The target is the flagellar assembly protein FliW from Micrococcales, possibly only one domain of it.

Target sequence: MTAITFVTPPPGLDARRFELLAEDDDGVYTLAALDAPGVEMLVLTPTRWVPDYAPAIPAADLDRIGAGDEEPVLLVVANARHGAVSVNLVAPVLVHPDTGAAVQAILEGQGHELRRELAPA

Starting nanobody, numbered like the target sequentially along the chain: QVQLVESGGGLVQAGGSLRLSCAVSGRTSDIKGTGWFRQAPGKEREFVATISSSGRIPLYADSVKGRFTISRDTAKNMVFLQMNSLKIEDTALYYCAVSRKGFLLYAFYPEGYDYWGQGTQVTVSS

Every structure and every effect on binding described here was computed, by judging interfaces in the output of a structure prediction model, and none was measured.

The first mutant carries Phe103→Met, in CDR3 of the binder. Predicted affinity is essentially unchanged from that of the reference, here the starting design, which therefore stays in place. Phe103 reaches the target through its backbone, which hydrogen-bonds to the target's Asp25, and Met103 does the same. That probably explains why the side chain matters so little here. Elsewhere the binder's Lys32 gains a salt bridge with Asp25, and Leu104 touches the target's Val85 and Leu118, with no clear benefit.

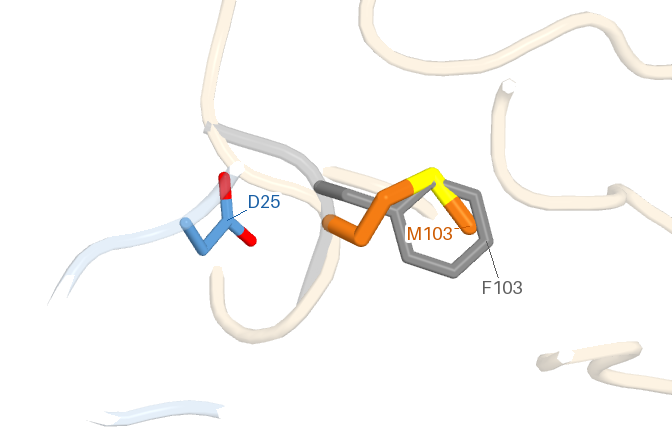
Phe103→Met beside the target's Asp25, with the old side chain in gray, the new one in orange and the target in blue. These views use one predicted model apiece and draw its polar contacts as dashes; a bond that most other predictions lack is treated as absent in the text.

Ser52→Asp/Phe108→Tyr changes one residue in CDR2 and one in CDR3. Predicted affinity is far lower, and the reference is kept. Ser52 only grazes the target's Glu23, whereas Phe108 lies against Gly83, Ala84 and Val85. The mutant's model settles on no reliable binding position, so its new contacts cannot be read. An acidic residue near Glu23 may be repelled, but the two changes were made together and the loss cannot be assigned to either.

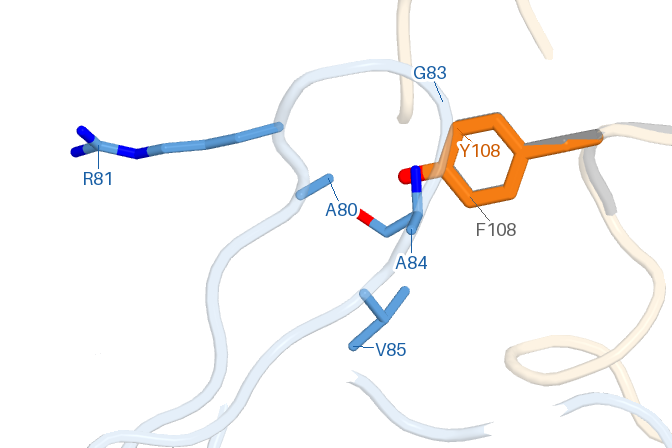
Phe108→Tyr, with the mutant laid onto the earlier design's pose, near the target's Ala80, Arg81, Gly83, Ala84 and Val85.

In Ser53→Met/Tyr106→Asp, the first change is in CDR2 and the second in CDR3. This mutant, too, has a far lower predicted affinity than the reference, which remains the starting design. Ser53 hydrogen-bonds to the target's Asp24, while Tyr106 has only slight contact with Ala121. Again the model gives no trustworthy placement. Methionine's side chain cannot replace serine's hydrogen bond, which may contribute, though the pair leaves the cause open.

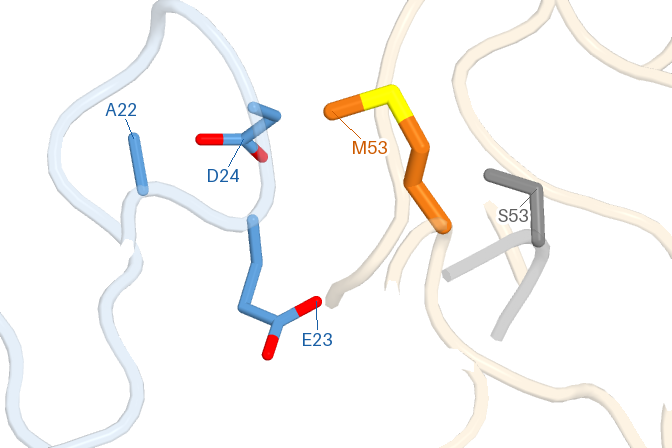
Ser53→Met near the target's Ala22, Glu23 and Asp24.

Arg56→Lys is a single change in CDR2. It sharply lowers predicted affinity, so arginine stays. In the reference, Arg56 forms a salt bridge with the target's Glu23, hydrogen-bonds through its side chain to the backbone of Ala22, and lies along Leu21 and Thr30. With lysine, no dependable pose emerges. Lysine keeps the positive charge, so charge alone is probably not enough; arginine's larger group, with more hydrogen-bonding capacity, seems to be needed.

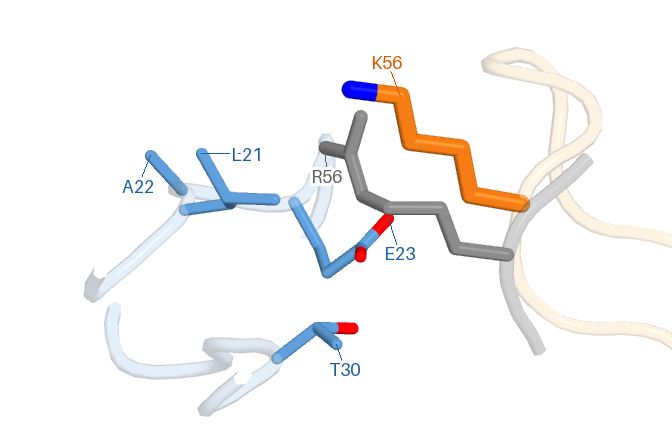
Arg56→Lys near the target's Leu21, Ala22, Glu23 and Thr30.

Leu59→Trp, also in CDR2, gives a higher predicted affinity, and the mutant becomes the new reference. Leu59 has only a light touch on the target's Ala80, but Trp59 rests against Leu42, Ala80 and Val85. The likely reason is that a large aromatic side chain covers more of this nonpolar surface. Nearby, Leu104 exchanges Val28 for Val85, and Phe108 exchanges Val85 for Ala80.

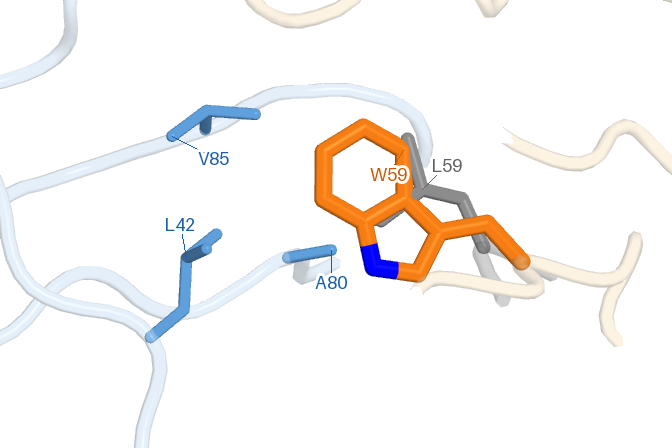
Leu59→Trp near the target's Leu42, Ala80 and Val85.

Gly102→Ile/Tyr106→Trp places two changes in CDR3. Predicted affinity is higher again, and both are carried forward in the new reference. Gly102 merely brushes the target's Asp25, while Ile102 sits against Trp49, a nonpolar contact that glycine, with no side chain, could hardly supply. Residue 106 stays against Pro120 as either tyrosine or tryptophan. Lys32 gains a salt bridge with Asp25, and Leu105 loses its contact with Pro120. How much each change contributes is unknown.

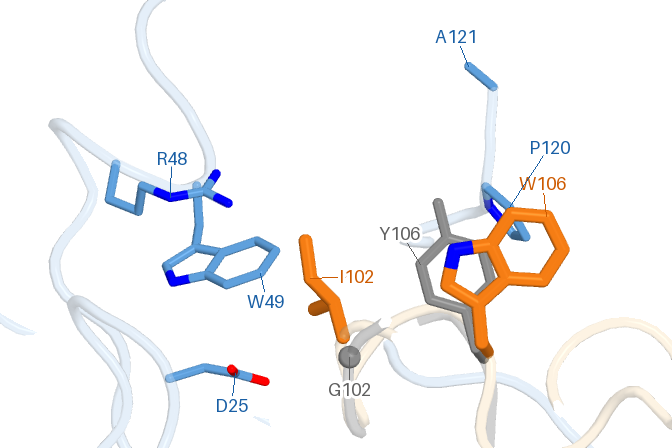
Gly102→Ile and Tyr106→Trp near the target's Asp25, Arg48, Trp49, Pro120 and Ala121.

Trp106→Gly tests one of those positions alone. Predicted affinity falls steeply, and Trp106 is retained. In the reference this side chain lies on the target's Pro120; glycine has nothing to put there, and the model finds no convincing pose. The loss of the aromatic surface is the probable cause.

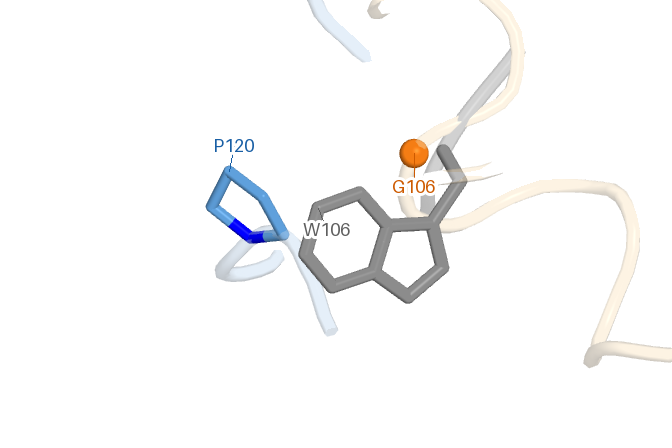
Trp106→Gly near the target's Pro120.

Trp59→Leu/Ile102→Gly restores the starting residues at two positions, one in CDR2 and one in CDR3. Predicted affinity is lower than the reference's, and neither change is kept. Trp59 had covered the target's Ala80 and Val85, but Leu59 scarcely meets Ala80. Ile102 had rested on Trp49, and Gly102 only skims Asp25. The salt bridge from Lys32 to Asp25 and the contact of Leu104 with Leu118 disappear as well. Less nonpolar contact is a reasonable explanation, shared between the two changes.

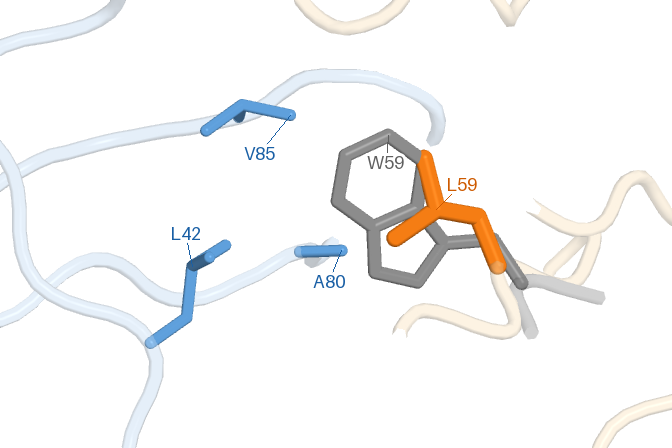
Trp59→Leu near the target's Leu42, Ala80 and Val85.

Ile57→Arg puts a charge into the middle of CDR2. The mutant has a far lower predicted affinity, and the reference does not change. Ile57 lies against the target's Glu23 and Leu42. Arg57 stays on Leu42 and adds salt bridges with Glu23 and Glu40 and a hydrogen bond to Thr30, which looks like a gain. However, Lys32 loses its salt bridge with Asp25, Ser53 its hydrogen bond to Asp24, and Ser54 turns from Glu23 to Asp24. The new polar contacts apparently do not repay what is disturbed around them.

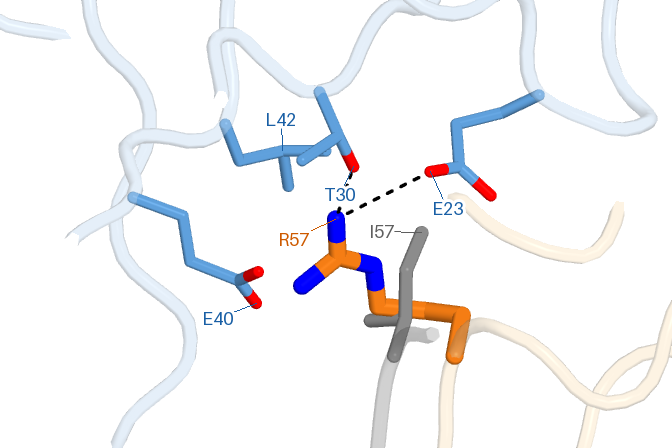
Ile57→Arg near the target's Glu23, Thr30, Glu40 and Leu42.

Lys32→Gly/Ser53→Arg pairs a change in CDR1 with one in CDR2. Predicted affinity is much lower, and the reference stands. Lys32 touches the target's Asp24 and forms a salt bridge with Asp25; Ser53 hydrogen-bonds to Asp24. The mutant has no pose that can be trusted. Glycine cannot supply lysine's positive charge, a plausible part of the loss, but the share due to Arg53 is unknown.

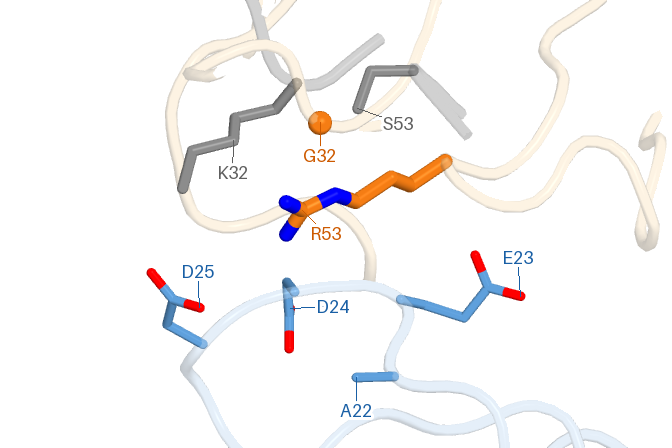
Ser53→Arg and Lys32→Gly near the target's Ala22, Glu23, Asp24 and Asp25.

Leu104→Ile, in CDR3, only rearranges a nonpolar side chain. Predicted affinity is higher, and the mutant becomes the reference. Leu104 lies against the target's Leu44, Trp49, Val85 and Leu118; Ile104 keeps Leu44 and Trp49, gives up Val85 and Leu118, and reaches Val28. The list of contacts is shorter, so it does not explain the gain.

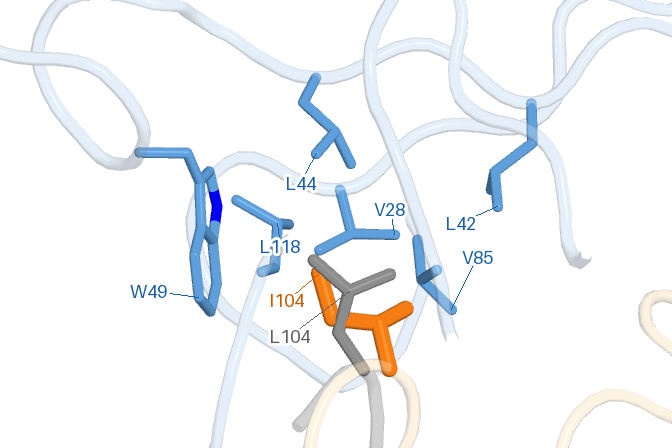
Leu104→Ile near the target's Val28, Leu42, Leu44, Trp49, Val85 and Leu118.

Arg100→Asp reverses a charge in CDR3. It has a lower predicted affinity, and Arg100 is kept. Neither residue has a steady contact with the target, and the one new feature is a hydrogen bond from the backbone of Ile104 to Asp25. Contacts therefore do not account for the loss, though a negative charge may be unwelcome near a target surface rich in acidic residues.

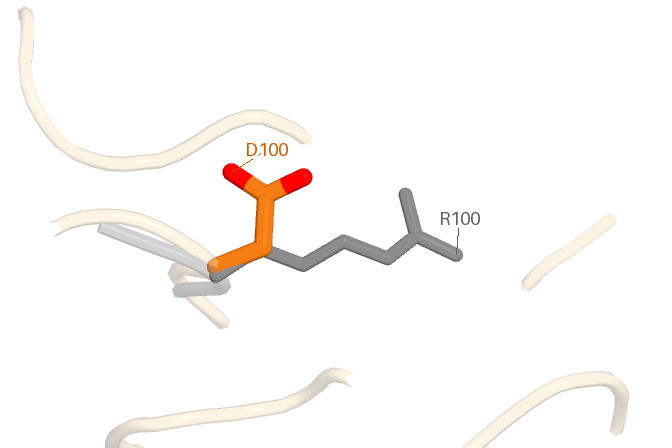
Arg100→Asp, with no target residue close enough to be drawn.

Arg56→Asn returns to the CDR2 arginine. As with lysine, predicted affinity is far lower, and the reference keeps Arg56. That residue pairs with the target's Glu23, hydrogen-bonds to the backbone of Ala22, and lies on Leu21 and Thr30. Asparagine is shorter and uncharged, so it cannot form the salt bridge, and the model offers no reliable pose.

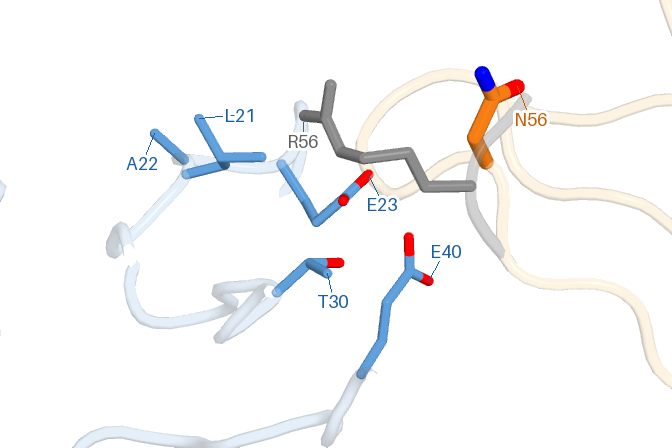
Arg56→Asn, with the mutant laid onto the earlier design's pose, near the target's Leu21, Ala22, Glu23, Thr30 and Glu40.

Pro58→Lys is in CDR2, beside Trp59. Predicted affinity is higher, and Lys58 enters the reference. Neither proline nor lysine holds a steady contact with the target, so the contacts leave the gain unexplained. Long-range attraction between lysine's positive charge and the target's acidic residues is possible, but only a guess.

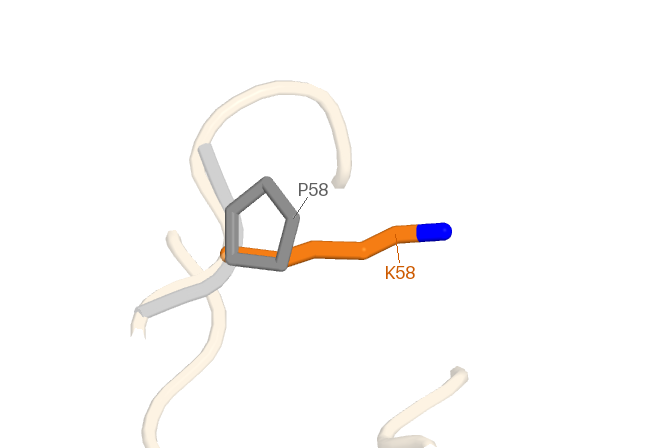
Pro58→Lys, with no target residue close enough to be drawn.

Ser54→Trp/Ile104→Ser alters CDR2 and CDR3 together. Predicted affinity drops severely, and the reference is unchanged. Ser54 gives up its hydrogen bond to the target's Glu23 for a marginal touch by Trp54. Ile104 leaves Val28, Leu44 and Trp49, and Ser104 contacts and hydrogen-bonds to Asp26 instead. The whole binder shifts: Ser52 and Ile57 gain contacts with Glu23 and Leu21, respectively, while Lys32 loses Asp24 and Asp25, and Ser53 loses Asp24. A small polar serine probably suits the nonpolar site poorly, but Trp54 may be equally to blame.

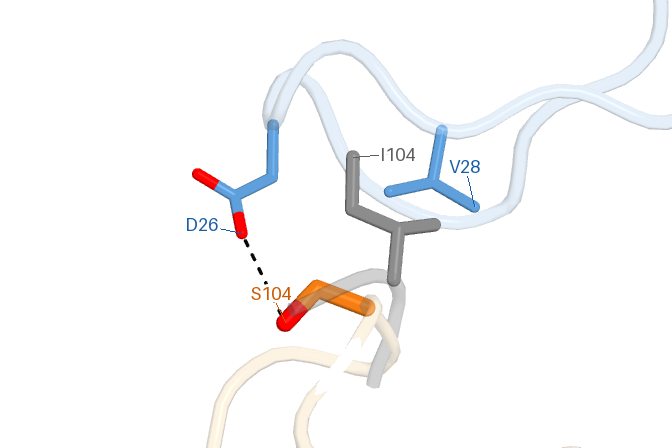
Ile104→Ser, with the old binder laid onto the new pose, near the target's Asp26 and Val28.

Ser54→Glu/Phe103→Thr also joins CDR2 to CDR3. Its predicted affinity is far below the reference's, so neither change is adopted. Ser54's hydrogen bond to the target's Glu23 gives way to faint contact with Ala22 and Glu23, where two negative charges may repel. Phe103 loses its backbone hydrogen bond to Asp25, and Thr103 instead hydrogen-bonds to Asp24 and touches Trp49. The pose moves, and contacts from Lys32 and Ser53 to Asp24 and from Ile57 to Leu42 are lost, despite new ones from Arg56 and Leu105. The two effects cannot be separated.

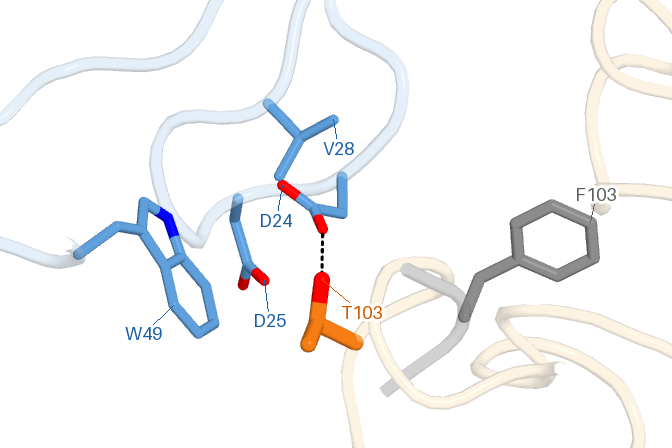
Phe103→Thr near the target's Asp24, Asp25, Val28 and Trp49.

Trp59→Val examines the CDR2 tryptophan by itself. Predicted affinity is lower, and Trp59 remains. Tryptophan spans the target's Leu42, Ala80 and Val85, whereas valine meets only Ala80. Phe108 picks up Val85, but this does not make up the difference. The smaller side chain probably covers too little nonpolar surface.

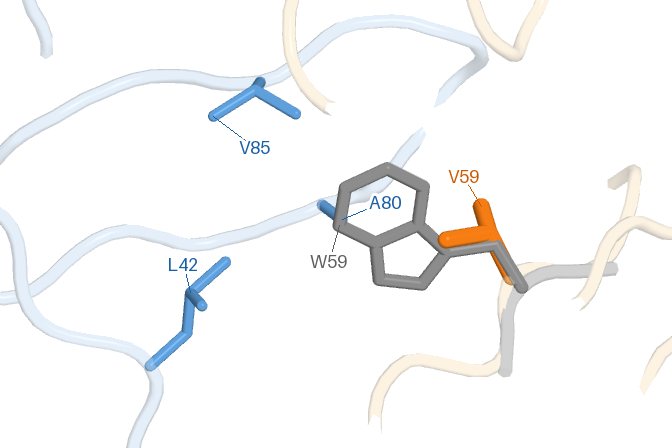
Trp59→Val near the target's Leu42, Ala80 and Val85.

Leu105→Phe enlarges a nonpolar residue in CDR3. The result is a lower predicted affinity, and Leu105 is kept. Phenylalanine retains leucine's contacts with the target's Trp49, Leu118 and Ala119 and adds Pro120. Meanwhile Tyr109 leaves Pro120 and hydrogen-bonds to the backbone of Gly83. The larger ring may displace Tyr109, but the contacts alone do not settle why the exchange is unfavorable.

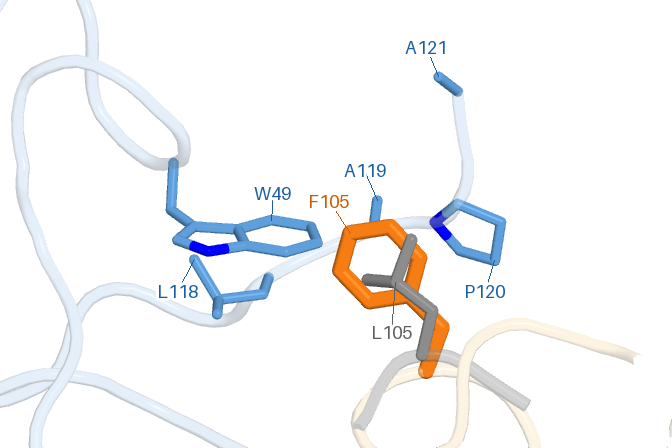
Leu105→Phe near the target's Trp49, Leu118, Ala119, Pro120 and Ala121.

The best design overall is thus the reference that includes Lys58, with Leu59→Trp, Gly102→Ile, Tyr106→Trp, Leu104→Ile and Pro58→Lys all retained. Its predicted affinity is far higher than that of the starting nanobody.

Final design: QVQLVESGGGLVQAGGSLRLSCAVSGRTSDIKGTGWFRQAPGKEREFVATISSSGRIKWYADSVKGRFTISRDTAKNMVFLQMNSLKIEDTALYYCAVSRKIFILWAFYPEGYDYWGQGTQVTVSS

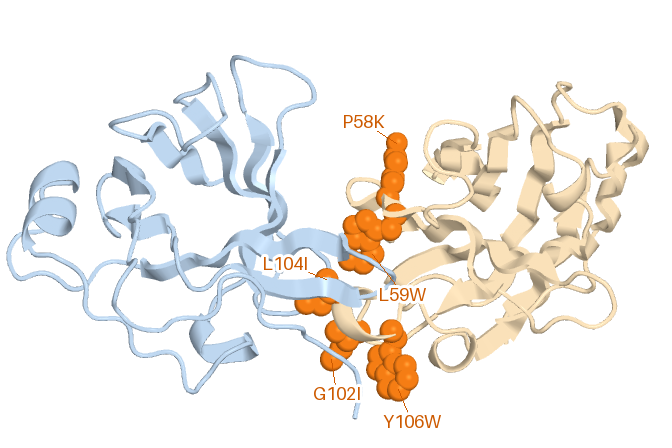
The whole final complex, with the target in pale blue, the binder in pale orange and the side chains that differ from the start as orange spheres.

Taken together, the predictions favor a binder that meets two kinds of surface on this target. Against the acidic stretch from Glu23 to Asp25, they favor arginine at position 56 most clearly, since lysine and asparagine each fail there alone. Lys32, Ser53 and Ser54 also make polar contacts here, and every mutant that replaces one of them does much worse, but always with a second change present, so their individual weight is uncertain. Position 103, which works through its backbone, tolerates methionine.

Against the nonpolar surface, the predictions favor a broad tryptophan at 59, over Leu42, Ala80 and Val85, and an aromatic residue at 106, over Pro120. They favor isoleucine at 104 and leucine rather than phenylalanine at 105, so shape seems to matter as well as size. Isoleucine at 102 looks helpful but was never tested alone, and the same caution covers keeping phenylalanine at 108. Away from direct contact, lysine at 58 and arginine at 100 are preferred to proline and aspartate, for reasons the contacts do not show.

What the predictions advise against is trimming the aromatic residues at 59 and 106, and placing a charge at 57, even one that finds acidic partners. New acidic residues facing the acidic stretch also look unpromising, although those at 52 and 54 were tried only in combination. A new contact is worth having only if the neighboring ones survive it.